User: The target is the PTS HPr component phosphorylation site protein from Eubacteriales.

Target sequence: MIETIVLIDTMEKIKKFNVACQHHMGDVTVCSGRNIADGKELYKYRIDGKSILGLYSLDLSTPVKVEIEGDIDEELKSVINEMIA

Starting minibinder: GVILKVDKDGNKLILKRKNFKIEFEYDPETDITTVYVYDLEKDDELEEIFEVPGKKVLIDFKDQVKEINDVEEEEVLQ

Co-folded model of the target and the binder:
Amino acid sequence: MIETIVLIDTMEKIKKFNVACQHHMGDVTVCSGRNIADGKELYKYRIDGKSILGLYSLDLSTPVKVEIEGDIDEELKSVINEMIA
Amino acid sequence: GVILKVDKDGNKLILKRKNFKIEFEYDPETDITTVYVYDLEKDDELEEIFEVPGKKVLIDFKDQVKEINDVEEEEVLQ
Repeated sequence: MIETIVLIDTMEKIKKFNVACQHHMGDVTVCSGRNIADGKELYKYRIDGKSILGLYSLDLSTPVKVEIEGDIDEELKSVINEMIA
Repeated sequence: GVILKVDKDGNKLILKRKNFKIEFEYDPETDITTVYVYDLEKDDELEEIFEVPGKKVLIDFKDQVKEINDVEEEEVLQ
């Protein structure tokens, strides 16, 4: 499993990220709602990166964590690298 | 993000993010929510329309995830 922090803050990025997730042969989870007030990093929301409604429902104006299951393909790898926060 | 409008019955919500606006409109007769997404960087161009069953649509608002029908009118930007 690969974990990375990305900024997906434009409509173009949201669409491109979602398409790459849909093509990926594994789960892609987007984690937001970061809470550090409890002395550790927690994420309140976990949504399916393959769900465009899920992505639009998040506040993506700040960086989010992306968890990738399975062997990352070149498309998703390229997309993630473009959006590294 | 800011909420611009909430219907009294919780059937309509308009949410503005930094770069896009989302309108949720639930029709109780069909039990379908229609979602409209507008690109604010392209002069509010409508980019997406899609339909989802029911009204259990979750949104991230004021650092809380809520269903659209749980957003109170006083939480709307006035």

All structures and binding changes here are computed predictions, not laboratory measurements.

Is the binder mutation Glu47Gln neutral as far as binding goes?

Model: Yes, it is predicted to be about neutral, so the starting design remains the reference. With either residue in strand 5, the binder has no reliable placement on the target.

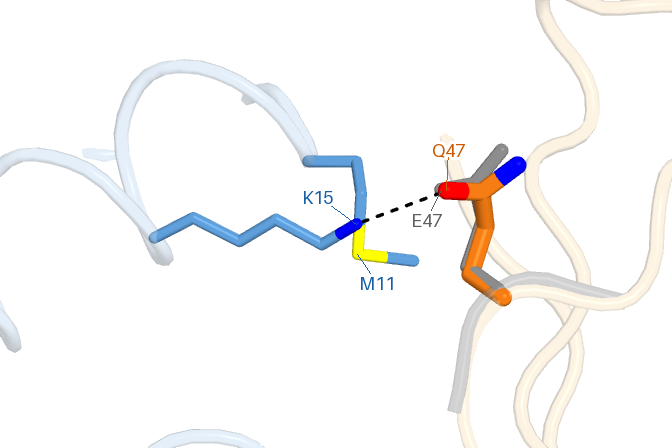
Glu47Gln near target Met11 and Lys15, with the old side chain gray, the new one orange and target residues blue. Throughout, dashed lines are the polar contacts of just the one model drawn; only those that persist from model to model count as bonds in the text.

User: Does Leu58Ser make the binder less effective?

Model: Yes, predicted binding is weaker. The binder's helix loses a hydrophobic side chain, but neither version docks convincingly, so contacts cannot explain the drop.

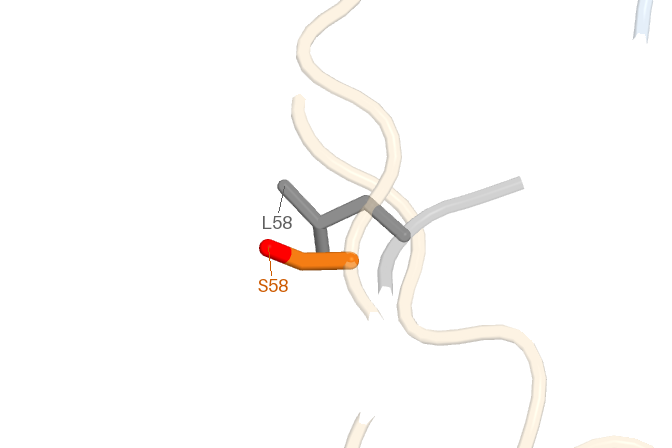
Leu58Ser, with the old binder overlaid on the new pose and no target residue close enough to draw.

User: With Arg17Trp and Val35Phe, would the binder hold on more firmly?

Model: No, less firmly, according to the prediction. Strands 2 and 4 gain bulky aromatic rings, and the binding mode stays uncertain.

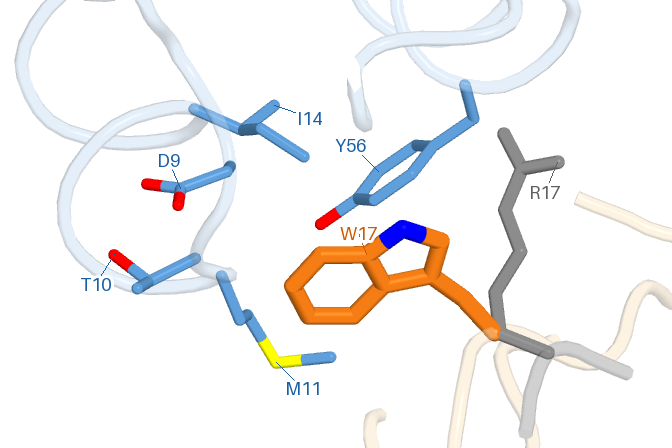
Arg17Trp near target Asp9, Thr10, Met11, Ile14 and Tyr56, with the old binder overlaid on the new pose.

User: What happens to binding with Ile22Val and Phe50Leu?

Model: It is expected to stay roughly unchanged, and the reference stands. A pose does emerge, with Val22 in strand 3 grazing target Tyr56 and Leu50 in strand 5 resting against target Ile52 and Tyr56, but it brings no clear advantage.

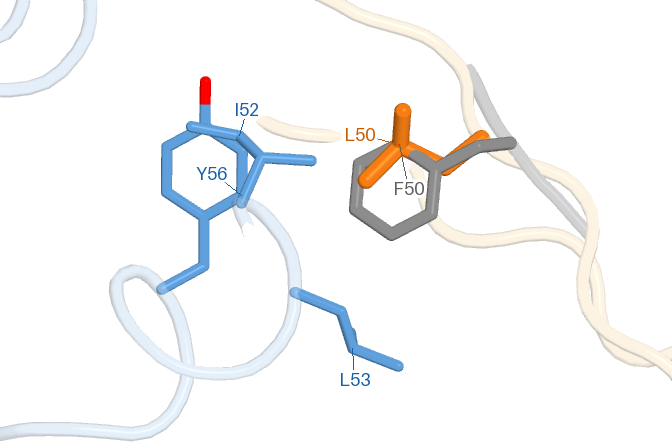
Phe50Leu near target Ile52, Leu53 and Tyr56.

User: Would a mutant with Phe24Trp, Glu48Phe and Leu58Gln beat the reference?

Model: Probably not; it is predicted to fall short. These changes to strand 3, strand 5 and the helix leave no dependable interface to interpret.

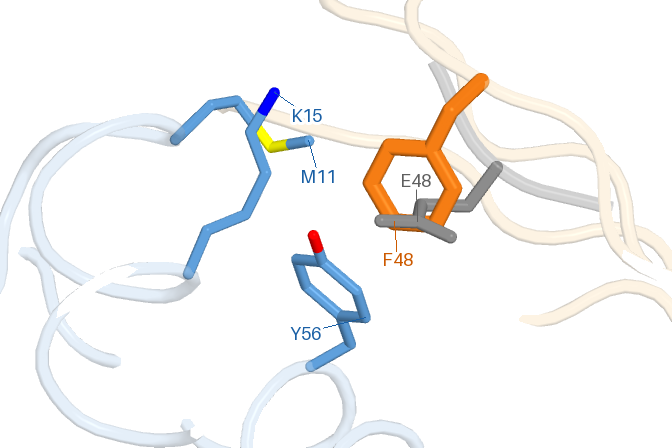
Glu48Phe near target Met11, Lys15 and Tyr56.

User: Are Tyr38Lys and Val57Ile neutral together?

Model: No, they are predicted to be detrimental. Strand 4 gains a charge and the helix a little bulk, but with docking still unresolved, the cause is unclear.

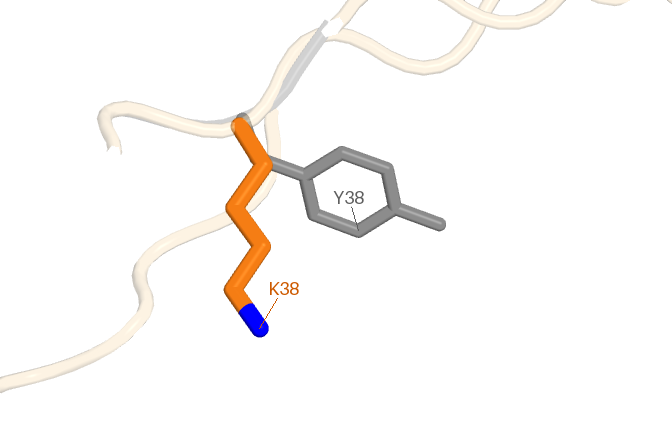
Tyr38Lys, with no target residue close enough to draw.

User: Does Asp39Ile render the binder less effective?

Model: No, it is predicted to be far more effective, and this mutant becomes the reference. The binder now takes a defined pose, with Ile39 in strand 4 against target Met11. In this background, trading a carboxylate for hydrocarbon plausibly helps the sheet settle on the nonpolar methionine.

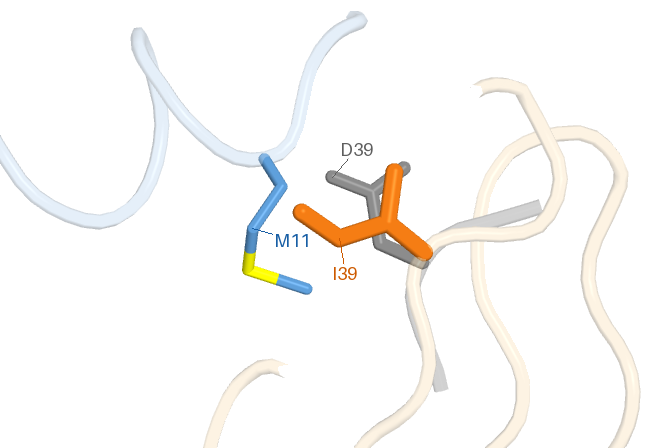
Asp39Ile beside target Met11.

User: Would adding Val37Gln and Gln64Asn give a firmer hold?

Model: No, the modelled hold is far weaker. In strand 4, Val37 touches target Met11 and Tyr56, whereas Gln37 leaves the methionine and hydrogen-bonds to the tyrosine, which loses its bond to binder Glu48. In the helix, the shorter Asn64 gives up a hydrogen bond to target Ser57.

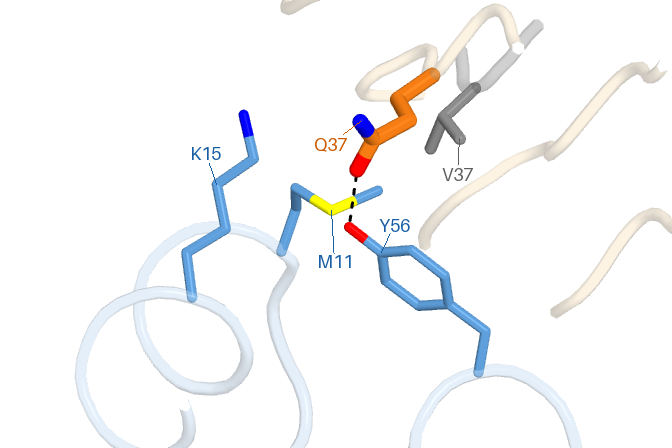
Val37Gln near target Met11, Lys15 and Tyr56.

User: What happens with Val37Gln alone?

Model: Predicted binding gets much weaker, so this mutation suffices to do harm here. Gln37 again bonds to target Tyr56, while the contact with target Met11 and binder Glu48's bond to the tyrosine disappear. A new hydrogen bond may not repay what it displaces.

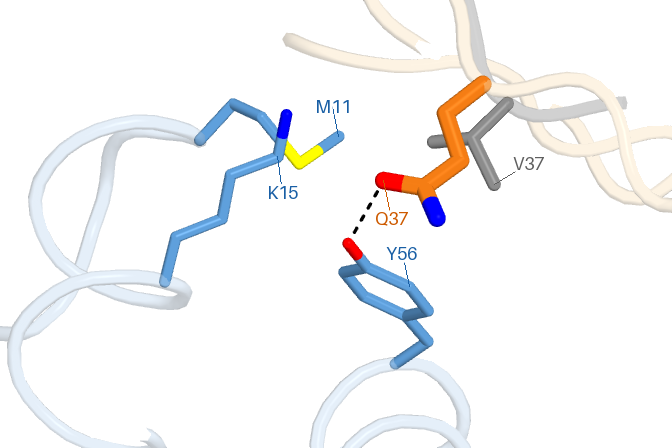
Val37Gln alone, near target Met11, Lys15 and Tyr56.

User: Would Arg17Lys with Glu48Asp outdo the reference?

Model: Probably not; computed binding is weaker. Arg17 hydrogen-bonds to the target backbone at Ser57 and Leu58, and Lys17 does so at Tyr56 and Leu58. The shorter Asp48 loses a salt bridge to target Lys15 and a hydrogen bond to target Tyr56. Either mutation could be responsible.

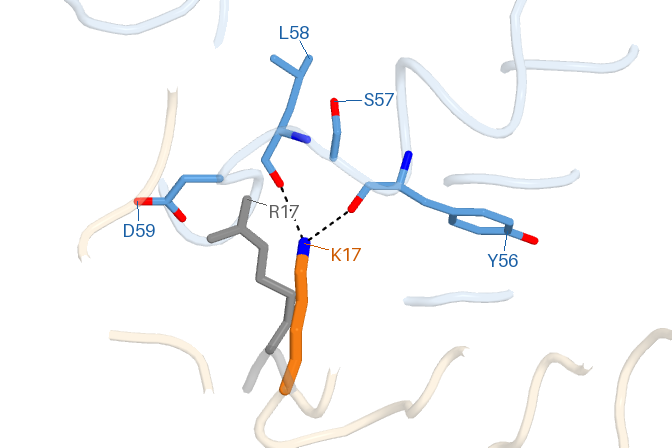
Arg17Lys near target Tyr56, Ser57, Leu58 and Asp59.

User: Is the combination of Lys21Arg, Val37Gln and Val52Phe neutral?

Model: No, it is predicted to be very detrimental. Binder position 21 makes no lasting contact either way, and Phe52 in strand 5 newly reaches target Leu53. Gln37 keeps target Met11 this time, yet still replaces binder Glu48 as the partner of target Tyr56, so losing the methionine is unlikely to be the whole explanation.

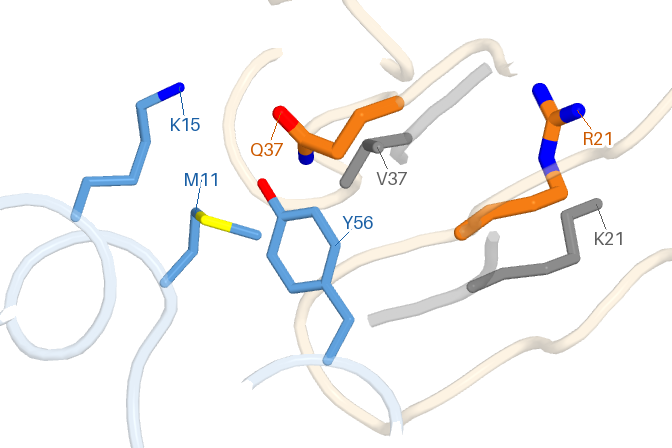
Val37Gln and Lys21Arg, with target Met11, Lys15 and Tyr56.

User: Do Phe20His and Ile68Phe make the binder less effective?

Model: Yes, far less in the prediction, and the defined pose is lost. In the reference, Phe20 in strand 3 lies against target Met11 and Tyr56, and Ile68 in the helix against target Tyr45 and Leu58. Histidine may be too polar for its patch, though the two effects cannot be separated.

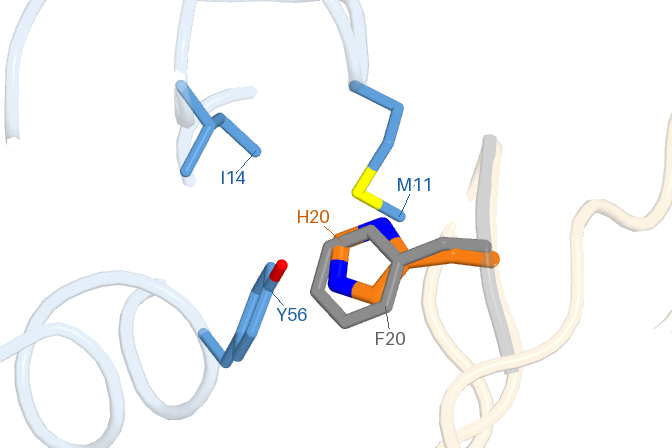
Phe20His near target Met11, Ile14 and Tyr56.

User: With Glu48Asp and Ile68Arg, would the grip be firmer?

Model: Yes, it is predicted to be firmer, and both mutations join the reference. Arg68 keeps contact with target Tyr45, leaves Leu58 and hydrogen-bonds to Ser57, which loses its bonds to binder Arg17 and Gln64. Asp48 again drops its target contacts, so arginine is the likelier contributor, though it is not tested alone.

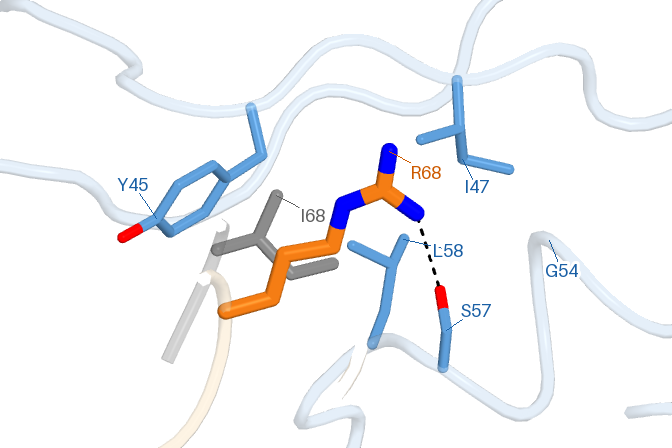
Ile68Arg near target Tyr45, Ile47, Gly54, Ser57 and Leu58.

User: What happens if we go with Arg68Lys?

Model: Modelled binding gets much weaker, and the placement becomes unreliable. Positive charge alone seems insufficient: arginine's longer reach and flat guanidinium group may let it lean on target Tyr45 while bonding to Ser57.

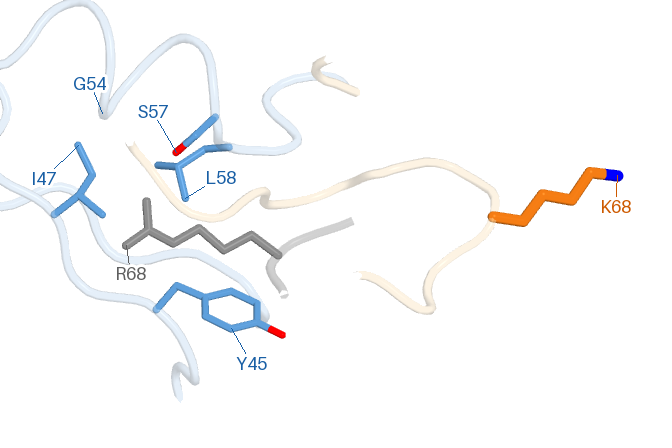
Arg68Lys overlaid on the earlier pose, near target Tyr45, Ile47, Gly54, Ser57 and Leu58.

User: Would a mutant with Leu15Met, Phe50Thr and Val57Pro beat the reference?

Model: Probably not; they are predicted to be even, so the reference stays. Binder position 15 still skims target Tyr56, while Thr50 and Pro57 lose touch with target Leu53. Binder Arg17 regains its bond to the backbone of target Ser57, which may compensate.

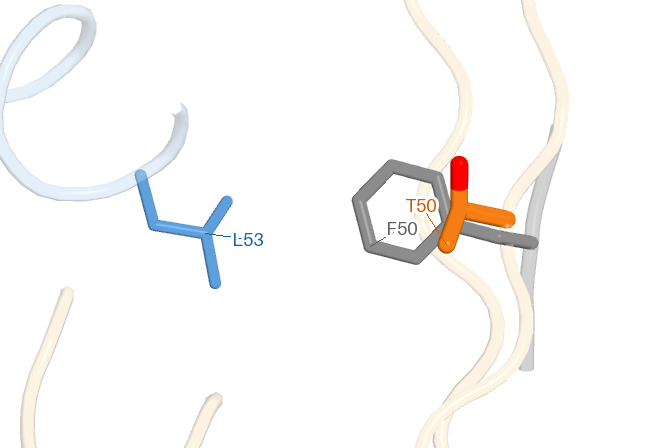
Phe50Thr near target Leu53.

User: Are Phe20Tyr, Phe24Leu and Gln64Asn neutral as a set?

Model: No, they are predicted to be beneficial, and all three carry forward. Tyr20 keeps target Met11 and Ile14 but leaves Tyr56. Binder Val35 takes over target Leu53 from position 24, and position 64 still only brushes target Ser57. Binder Asn19 and Glu47 lose contacts with target Asp9 and Lys15, respectively, so the contacts do not readily explain the gain.

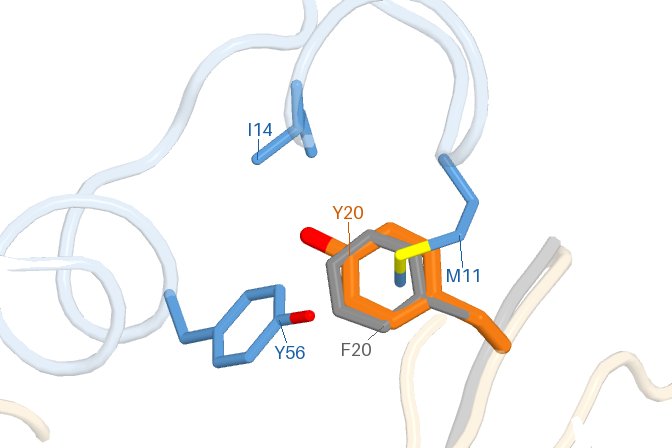
Phe20Tyr near target Met11, Ile14 and Tyr56.

User: Do Val37Gln and Ile39Asp render the binder less effective?

Model: No, it is predicted to be more effective, making this the reference. Both positions still touch target Met11, and Gln37 adds a hydrogen bond to target Tyr56. Binder Asn19, Tyr20 and Leu24 pick up target Asp9, Tyr56 and Leu53, respectively, while binder Phe50 leaves that leucine.

With Asp48 in the binder, Gln37 has no Glu48 bond to displace, which may explain the contrast with its earlier results. However, the return to Asp39 and the other intervening mutations could also matter.

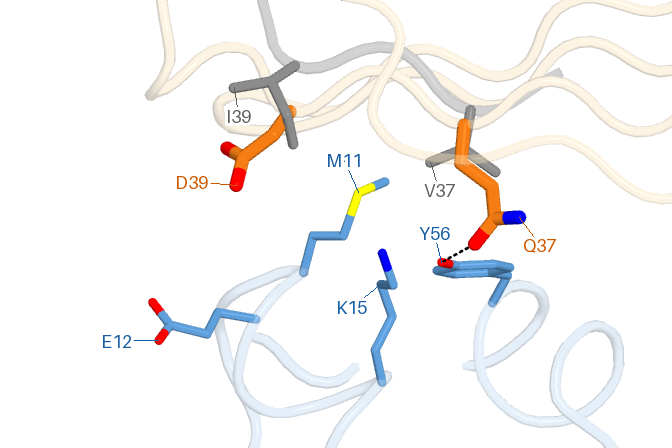
Val37Gln and Ile39Asp near target Met11, Glu12, Lys15 and Tyr56.

User: Would Gln37Asn with Arg68Val hold the target more firmly?

Model: No, far less firmly, by the prediction. Asn37 still touches target Met11 and Tyr56, and Val68 meets target Tyr45 and Leu58, but the hydrogen bonds from these positions to target Tyr56 and Ser57 vanish. Those losses plausibly outweigh binder Arg17's recovered bond to that serine's backbone.

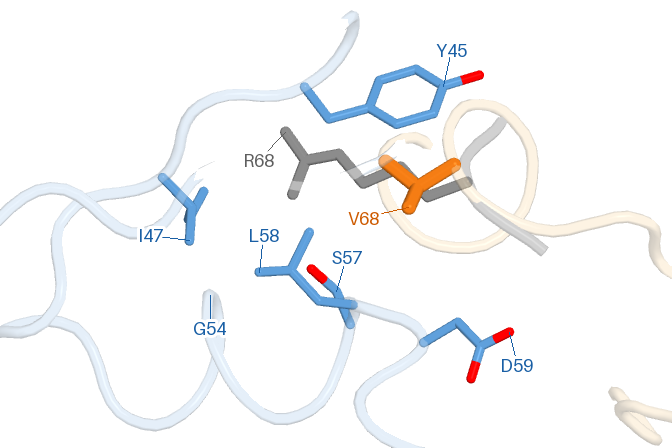
Arg68Val near target Tyr45, Ile47, Gly54, Ser57, Leu58 and Asp59.

User: Which design is best overall, and what does this target want from a binder?

Model: The best carries Phe20Tyr, Phe24Leu, Val37Gln, Glu48Asp, Gln64Asn and Ile68Arg, with the original Asp39 restored. It has a confidently modelled interface and is predicted to bind far better than the start.

Final sequence: GVILKVDKDGNKLILKRKNYKIELEYDPETDITTVYQYDLEKDDELEDIFEVPGKKVLIDFKDNVKERNDVEEEEVLQ

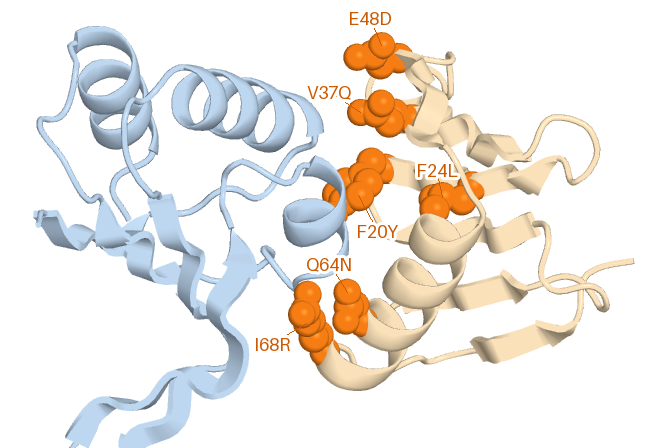
The final complex, with the target pale blue, the binder pale orange and side chains that differ from the start as orange spheres.

The predictions favor aromatic and aliphatic cover for the target's helical surface at Met11, Ile14, Ile52, Leu53 and Tyr56. Binder Tyr20, Ile22, Leu24, Val35, Phe50 and Phe61 supply it, although position 50 appears tolerant of change.

Around that patch, they favor polar side chains with enough reach. Binder Arg68 spans target Tyr45 and Ser57, binder Arg17 and Asn19 bond to the target backbone, and binder Glu47 and Asp48 both pair with target Lys15 in the final model. Binder positions 37 and 39 depend on context: valine and isoleucine are preferred in the earlier design with Glu48, glutamine and aspartate in the later one with Asp48.

The predictions argue against lysine at binder position 68 and against Gln37 alongside Glu48. They also disfavor His20 with Phe68, and Asn37 with Val68, though only as tested pairs.